Interviewer: What is the target?

Designer: SecB from Pseudomonadota, a chaperone that keeps proteins unfolded for export. The site is a largely hydrophobic stretch of strands, with adjoining loops and part of a helix.

Interviewer: The target sequence is: MTETAAPQEQTTPLFNIEKLYVKDLSLEIPGAPAIFLQRENPKIDLQMQSKATAVEEGVFEVEVMVTVTAKLGEKDQVMFLIEAKQAGIFQVRNLPPQK

The starting design, a 75-residue minibinder, is: SKKKKGDILDLILDIVDEVARTRVEEALKELAKKRDDKPDDVTTIIRELRRIIAALAGAFAALMEAFAEEEEEEE

Modelled complex:
Amino acid sequence: MTETAAPQEQTTPLFNIEKLYVKDLSLEIPGAPAIFLQRENPKIDLQMQSKATAVEEGVFEVEVMVTVTAKLGEKDQVMFLIEAKQAGIFQVRNLPPQK
Amino acid sequence: SKKKKGDILDLILDIVDEVARTRVEEALKELAKKRDDKPDDVTTIIRELRRIIAALAGAFAALMEAFAEEEEEEE
Repeated sequence: MTETAAPQEQTTPLFNIEKLYVKDLSLEIPGAPAIFLQRENPKIDLQMQSKATAVEEGVFEVEVMVTVTAKLGEKDQVMFLIEAKQAGIFQVRNLPPQK
Repeated sequence: SKKKKGDILDLILDIVDEVARTRVEEALKELAKKRDDKPDDVTTIIRELRRIIAALAGAFAALMEAFAEEEEEEE
């Protein structure tokens, strides 16, 4: 047991999510109502991207956007489209000094 | 040296992208498997939208947990 001294960790590596929220949520069904009468299963396509945007010093918004597109294979017709964008505000202080 | 904050941010983006992709792909697999038993209506599509949102929220929660474990290394 040495020196339990002082509050030594002045630079706690801080990583914290301050907020989680949905930035965008949309559902489009351009093939309605006909798509509900057909029997063919659609092909599902998934696209995703993420990015970070600085909000202020040490604070970033990180977002992930997902796009799900359902299409009929014969016509390439879009049956429905889902877009969802979820984000979180991260507070980041450096940083991992090793231990 | 570019921004040291950039290194942490790149790590955050990599983890989020990896976990979110995995969780969303799992949710979409269930969609592909089960649609023959359900009526083709908007309710089913909305249910999958909710699963996608839950998967994304879970990815952020996993990110938080990963950094919490790495931070506390008492020896």

How much is known about this pair?

Designer: Every structure and outcome here is computed, and none has been tested experimentally. The start has two helices and no reliable placement on SecB. It is our first incumbent, the best design so far, from which each mutant is made and against which it is judged.

Interviewer: Would ordering I12->Y, A20->S and F60->I give me a better binder?

Designer: No, a worse one is predicted. The first helix gains hydroxyl groups and the second loses an aromatic ring, but neither version docks convincingly, so contacts cannot explain it.

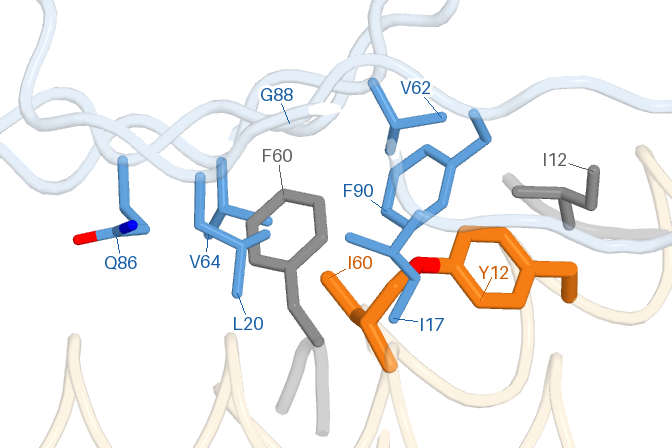
Binder F60->I and I12->Y near target I17, L20 and F90, with old side chains gray, new ones orange and target residues blue. Each close-up shows one of several predicted models, with close polar atoms joined by dashes; only those that persist from model to model count as bonds in the text.

Interviewer: How do A57->G, F60->R and L63->I look for binding?

Designer: Poor; predicted binding deteriorates. All sit in the second helix, which glycine could loosen, but there is still no dependable pose to interpret.

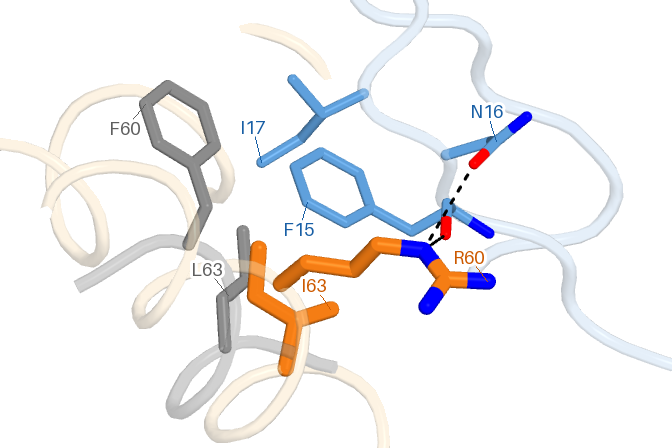
Binder F60->R and L63->I near target F15, N16 and I17, with the old binder overlaid on the new pose.

Interviewer: Would L28->I, I46->L, L56->F and E71->H make the binder better?

Designer: Probably not; it looks worse. These mostly reshape hydrophobic side chains along the helices, and the binder remains unplaced, leaving the cause unclear.

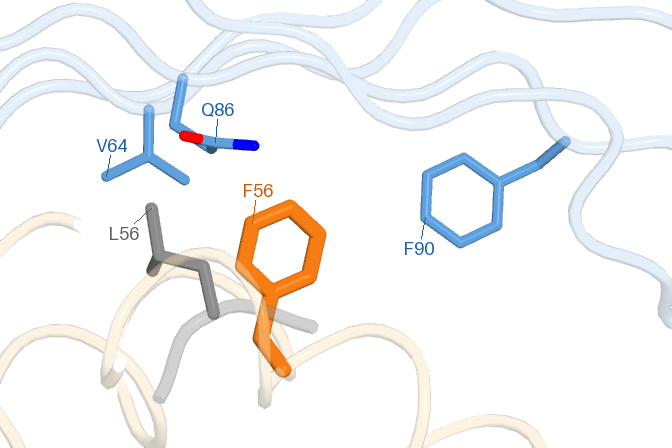
Binder L56->F near target V64, Q86 and F90, with the old binder overlaid on the new pose.

Interviewer: Characterise the effect of D40->G on binding.

Designer: Favourable: predicted binding improves, and a credible pose appears. G40, in the loop between the helices, only grazes target F36. Glycine may ease the turn, or removing a charge may suit that hydrophobic neighbour. This mutant becomes the incumbent.

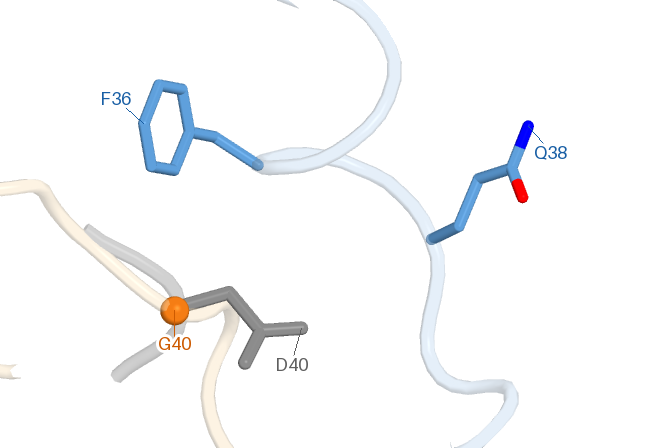
Binder D40->G beside target F36 and Q38.

Interviewer: Would I8->M with R21->L be considered affinity-maturing?

Designer: No, the pair is predicted to erode affinity. On the incumbent's first helix, I8 rests against target L95 and R21 against target M48. Both replacements are hydrophobic, yet the pose becomes uncertain, so shape may matter as well as greasiness.

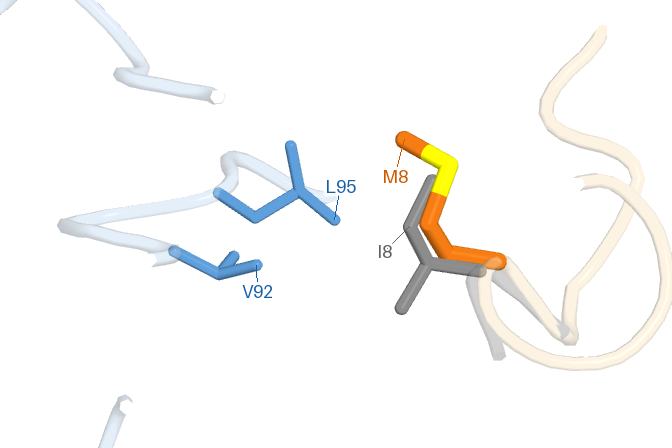
Binder I8->M beside target V92 and L95.

Interviewer: Would ordering K5->L get me a better binder?

Designer: No, a worse one is expected. K5, near the binder's N-terminus, has no lasting contact with SecB, yet leucine there unsettles the whole pose. The contacts offer no reason.

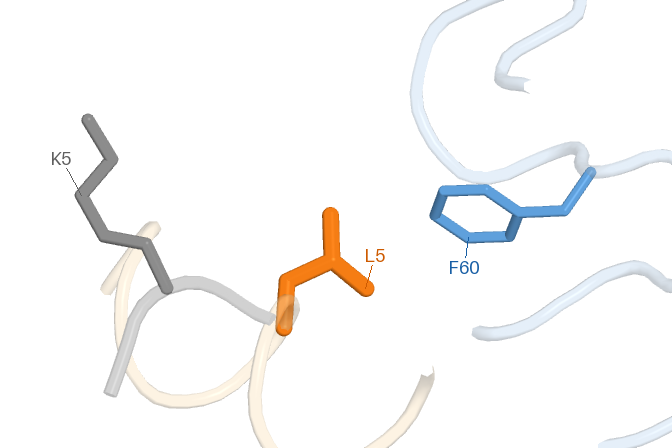
Binder K5->L near target F60, with the mutant overlaid on the earlier pose.

Interviewer: How do K4->R, I8->E, L13->F and L56->A look?

Designer: Poor; modelled binding deteriorates and the placement is lost. In the incumbent, K4 meets target Q98, and L13 lies along target S50 to A52. Plausible liabilities are a charge where I8 meets target L95, and a gap where L56 covers target V64, V66 and Q86.

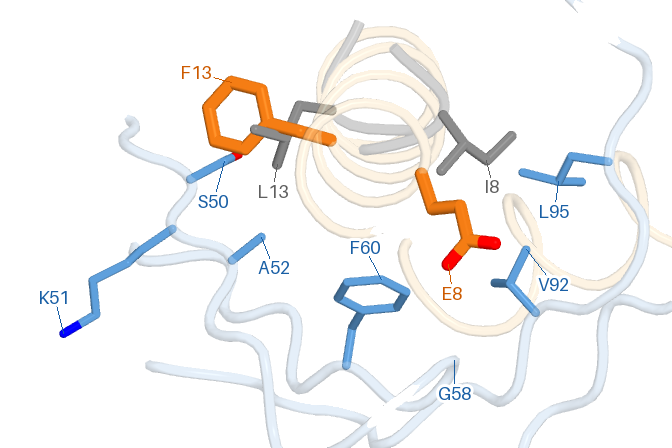
Binder L13->F and I8->E near target S50, K51, A52, V92 and L95.

Interviewer: Would R21->V, L31->Q, D37->E and F67->V make it better?

Designer: Probably not; it looks far worse, with no trustworthy pose. R21, L31 and F67 normally lean on target M48, I44 and F15 respectively, while D37 skims target R39. Shrinking or polarising several packing residues at once may cost too much.

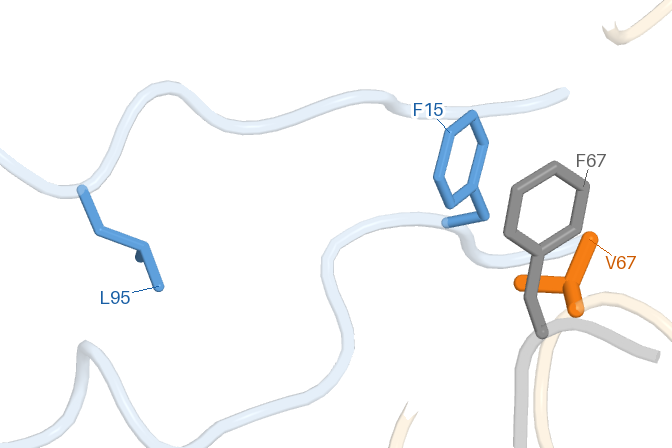
Binder F67->V beside target F15 and L95.

Interviewer: Characterise L9->Y, L31->R, G40->L and M64->L.

Designer: Unfavourable: predicted binding suffers and docking becomes unreliable. The incumbent sets L9 against target A52 and F60, L31 against target I44, and M64 along target F15 to I17. The mutant also gives up the helpful loop glycine, a reasonable suspect, though it isn't isolated here.

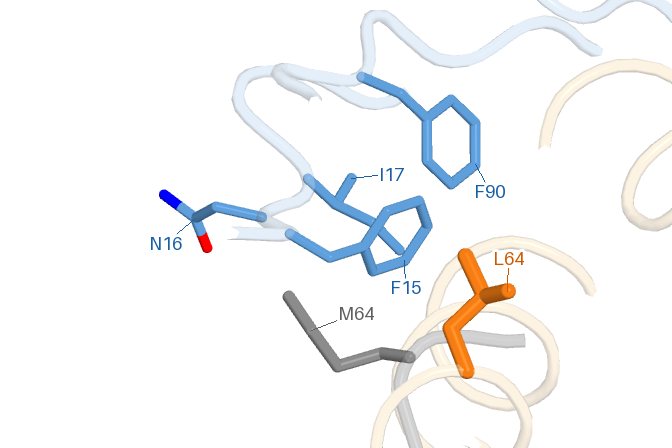
Binder M64->L near target F15, N16, I17 and F90, with the mutant overlaid on the earlier pose.

Interviewer: Are K2->H, D17->K and F67->T affinity-maturing?

Designer: Yes, together they are predicted to mature affinity. D17 only brushes target S50, whereas K17 lies against target M48, perhaps using its long hydrocarbon stem. T67 keeps the contact with target F15, so that needs no ring, and position 2 stays free. Elsewhere, binder I12 picks up target F90 and binder F60 picks up target I17. All three mutations carry forward.

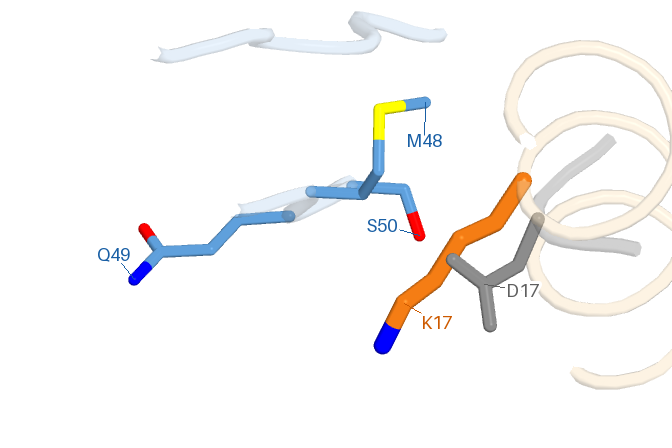
Binder D17->K beside target M48, Q49 and S50.

Interviewer: Would ordering L13->R, L49->M, I53->L and M64->V give me a better binder?

Designer: Yes, the prediction is a better one. R13 gives up packing with target A52 but keeps S50 and K51, adding a backbone hydrogen bond with S50. On the second helix, M49 stays on target L25 and I82, L53 extends from target L25 to V22, and V64 covers target F15 and N16 as well as I17. Binder V16 gains target V62, while binder L56 loses target A84. A closer hydrophobic fit may contribute, and this is the new incumbent.

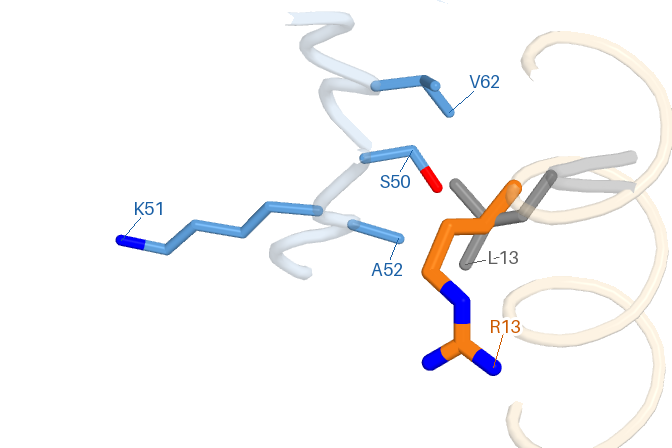
Binder L13->R beside target S50, K51, A52 and V62.

Interviewer: How do L9->K, A57->R and E75->Q look?

Designer: Promising: computed binding improves. K9 keeps leucine's contacts with target A52 and F60 and reaches A54, presumably packing its stem while its charge stays solvated. R57, like the alanine, just skims target L20 and Q86, and position 75 remains unengaged. Binder R13 loses its hydrogen bond, so that seems dispensable. All three are kept.

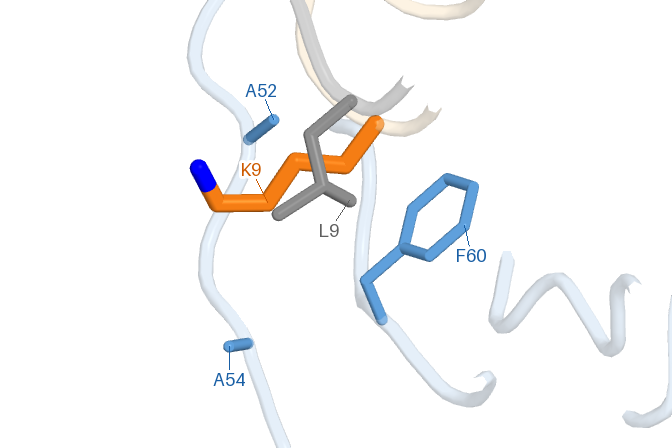
Binder L9->K beside target A52, A54 and F60.

Interviewer: Would D10->I, K34->H, R35->S and F60->R make it better?

Designer: Probably not; it looks far worse, and no firm pose survives. D10 scarcely meets target A52, K34 has no steady partner, and R35 rests on target N41. Binder F60, however, nestles among target I17, L20, V62, V64, Q86 to G88 and F90. Burying a charge in that mostly nonpolar pocket is the likeliest problem.

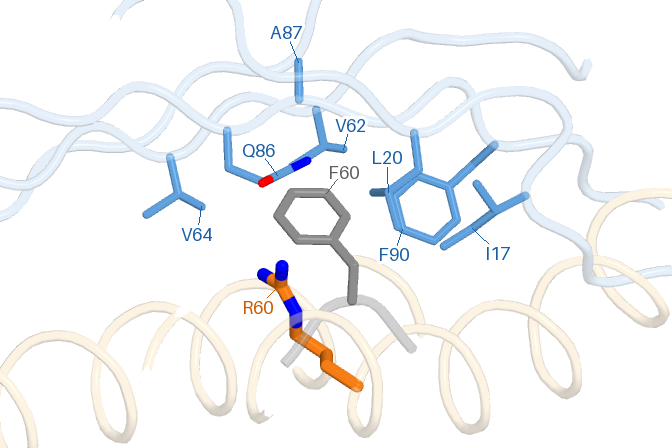
Binder F60->R among target I17, L20, V62, V64 and F90, with the mutant overlaid on the earlier pose.

Interviewer: Characterise I12->T with E71->I.

Designer: Favourable: modelled binding improves. T12 keeps target F60 and F90 and trades F15 for V62. E71 only grazes target P13, whereas I71 sits against both P13 and L95, a patch that should suit a nonpolar side chain. Binder K9 adds target T53, and binder L53 loses target V22. The pair joins the incumbent, with the credit undivided.

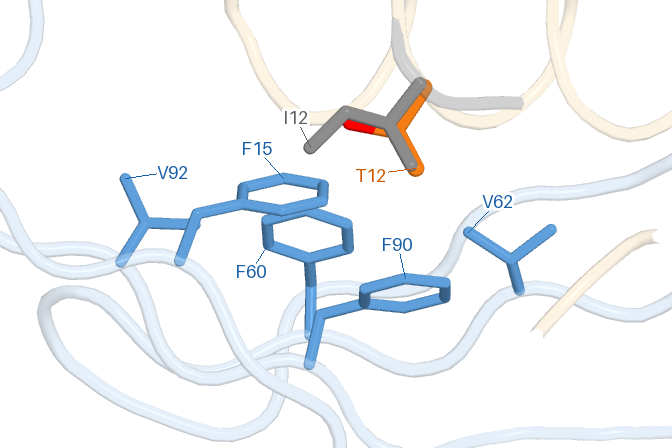
Binder I12->T among target F15, F60, V62, F90 and V92.

Interviewer: Would I46->L with F60->H count as affinity-maturing?

Designer: No, predicted affinity erodes sharply. Position 46 hardly touches target L27 either way. H60 hydrogen-bonds to the backbone of target V62 and G88, but no longer packs against I17, V62, V64 or G88. Binder A20 and V24 gain target M48, L56 takes over target V64 from V16, and I45 loses target F36. The new bonds probably fail to repay burying a polar ring.

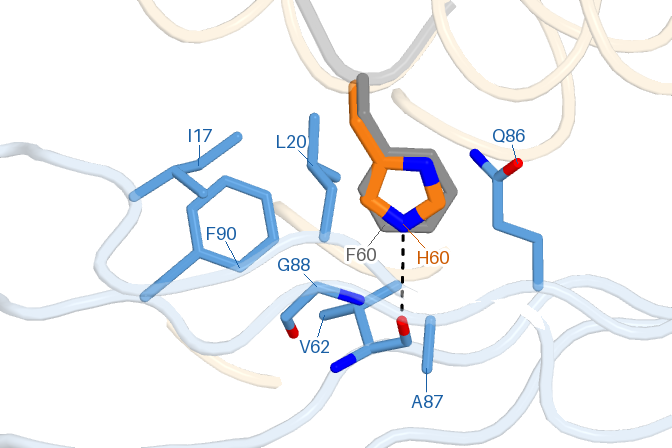
Binder F60->H among target I17, L20, V62, G88 and F90.

Interviewer: Would ordering K4->S, K5->L and F60->H give me a better binder?

Designer: No, a much worse one is predicted. Previously free positions engage: S4 brushes target L95, and L5 meets target G58, F60 and V92. H60 makes the same hydrogen bonds and again loses target I17. Other contacts shuffle, with binder K9 losing target T53 and A54, and I45 losing target F36. Two steep declines sharing this histidine point towards it, though neither tests it alone.

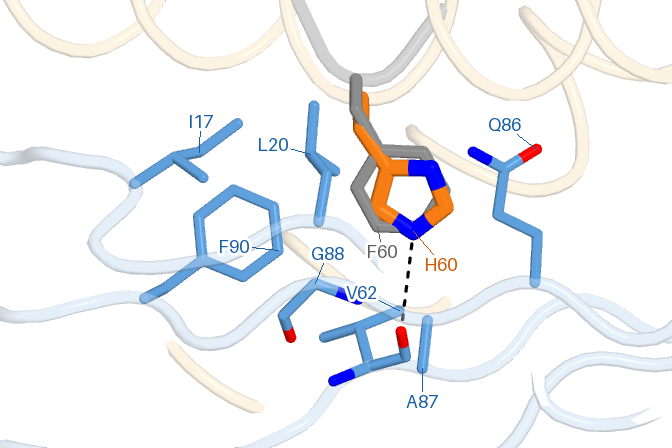
Binder F60->H in this mutant, beside target I17, L20, V62, Q86 and G88.

Interviewer: How do K5->Q, L28->Q, F60->A and E70->D look?

Designer: Very poor; predicted binding drops steeply and the pose is no longer credible. K5 has no steady partner, but alanine would leave binder F60's pocket mostly empty. Glutamine puts polarity where L28 meets target I44, L46 and V68, and aspartate may be too short for E70's salt bridge to target K99. Any of these could contribute.

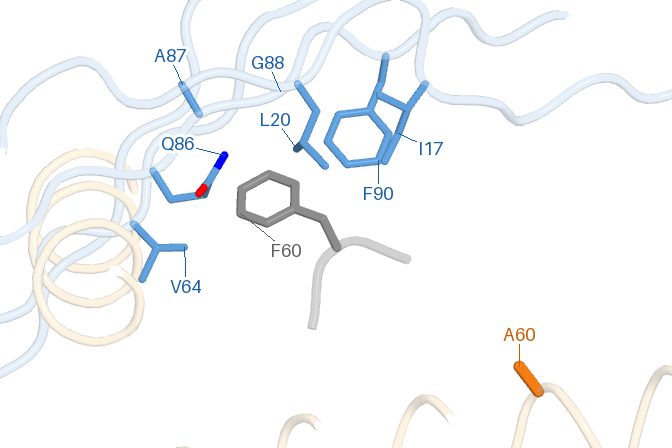
Binder F60->A among target I17, L20, V64 and F90, with the mutant overlaid on the earlier pose.

Interviewer: Which design comes out best overall?

Designer: The incumbent formed by adding I12->T and E71->I. It has a confident modelled interface and is predicted to bind far better than the start.

Its sequence is: SHKKKGDIKDLTRDIVKEVARTRVEEALKELAKKRDDKPGDVTTIIREMRRILAALRGAFAALVEATAEEIEEEQ

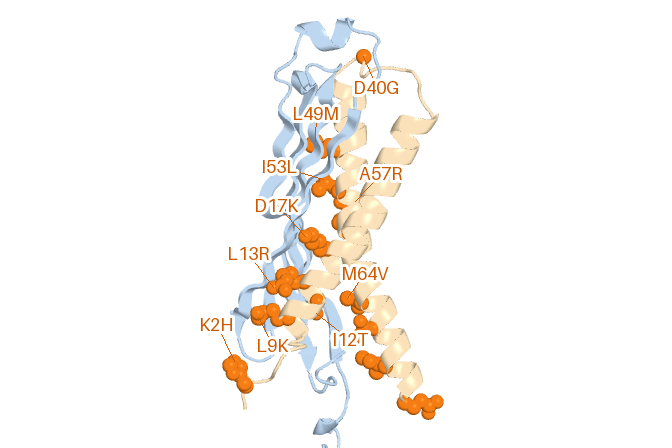
The final complex, with the target pale blue, the binder pale orange and side chains differing from the start as orange spheres.

Interviewer: So what does this target want from a binder?

Designer: The predictions favour two helices presenting a broad hydrophobic face, linked by a loop with glycine at 40, the only gain traced to a single mutation. Binder F60 appears to be the anchor, a nonpolar aromatic in the pocket lined by target I17, L20, V62, V64 and F90.

Aliphatic side chains surround it: binder L28 on target I44, L46 and V68; I45 on target F36; M49 and L53 on target L25; L56 on target V66; and I8 and I71 on target L95. Compact residues serve at binder 12, 64 and 67. Along target M48 to A54, the predictions favour long, positively charged side chains, binder K9, R13 and K17, while binder E70 pairs with target K99.

They argue against leucine at binder 5 and against small, polar or charged replacements for binder F60, even ones that add hydrogen bonds. Most mutations come in groups, so these preferences are firmer as a pattern than position by position.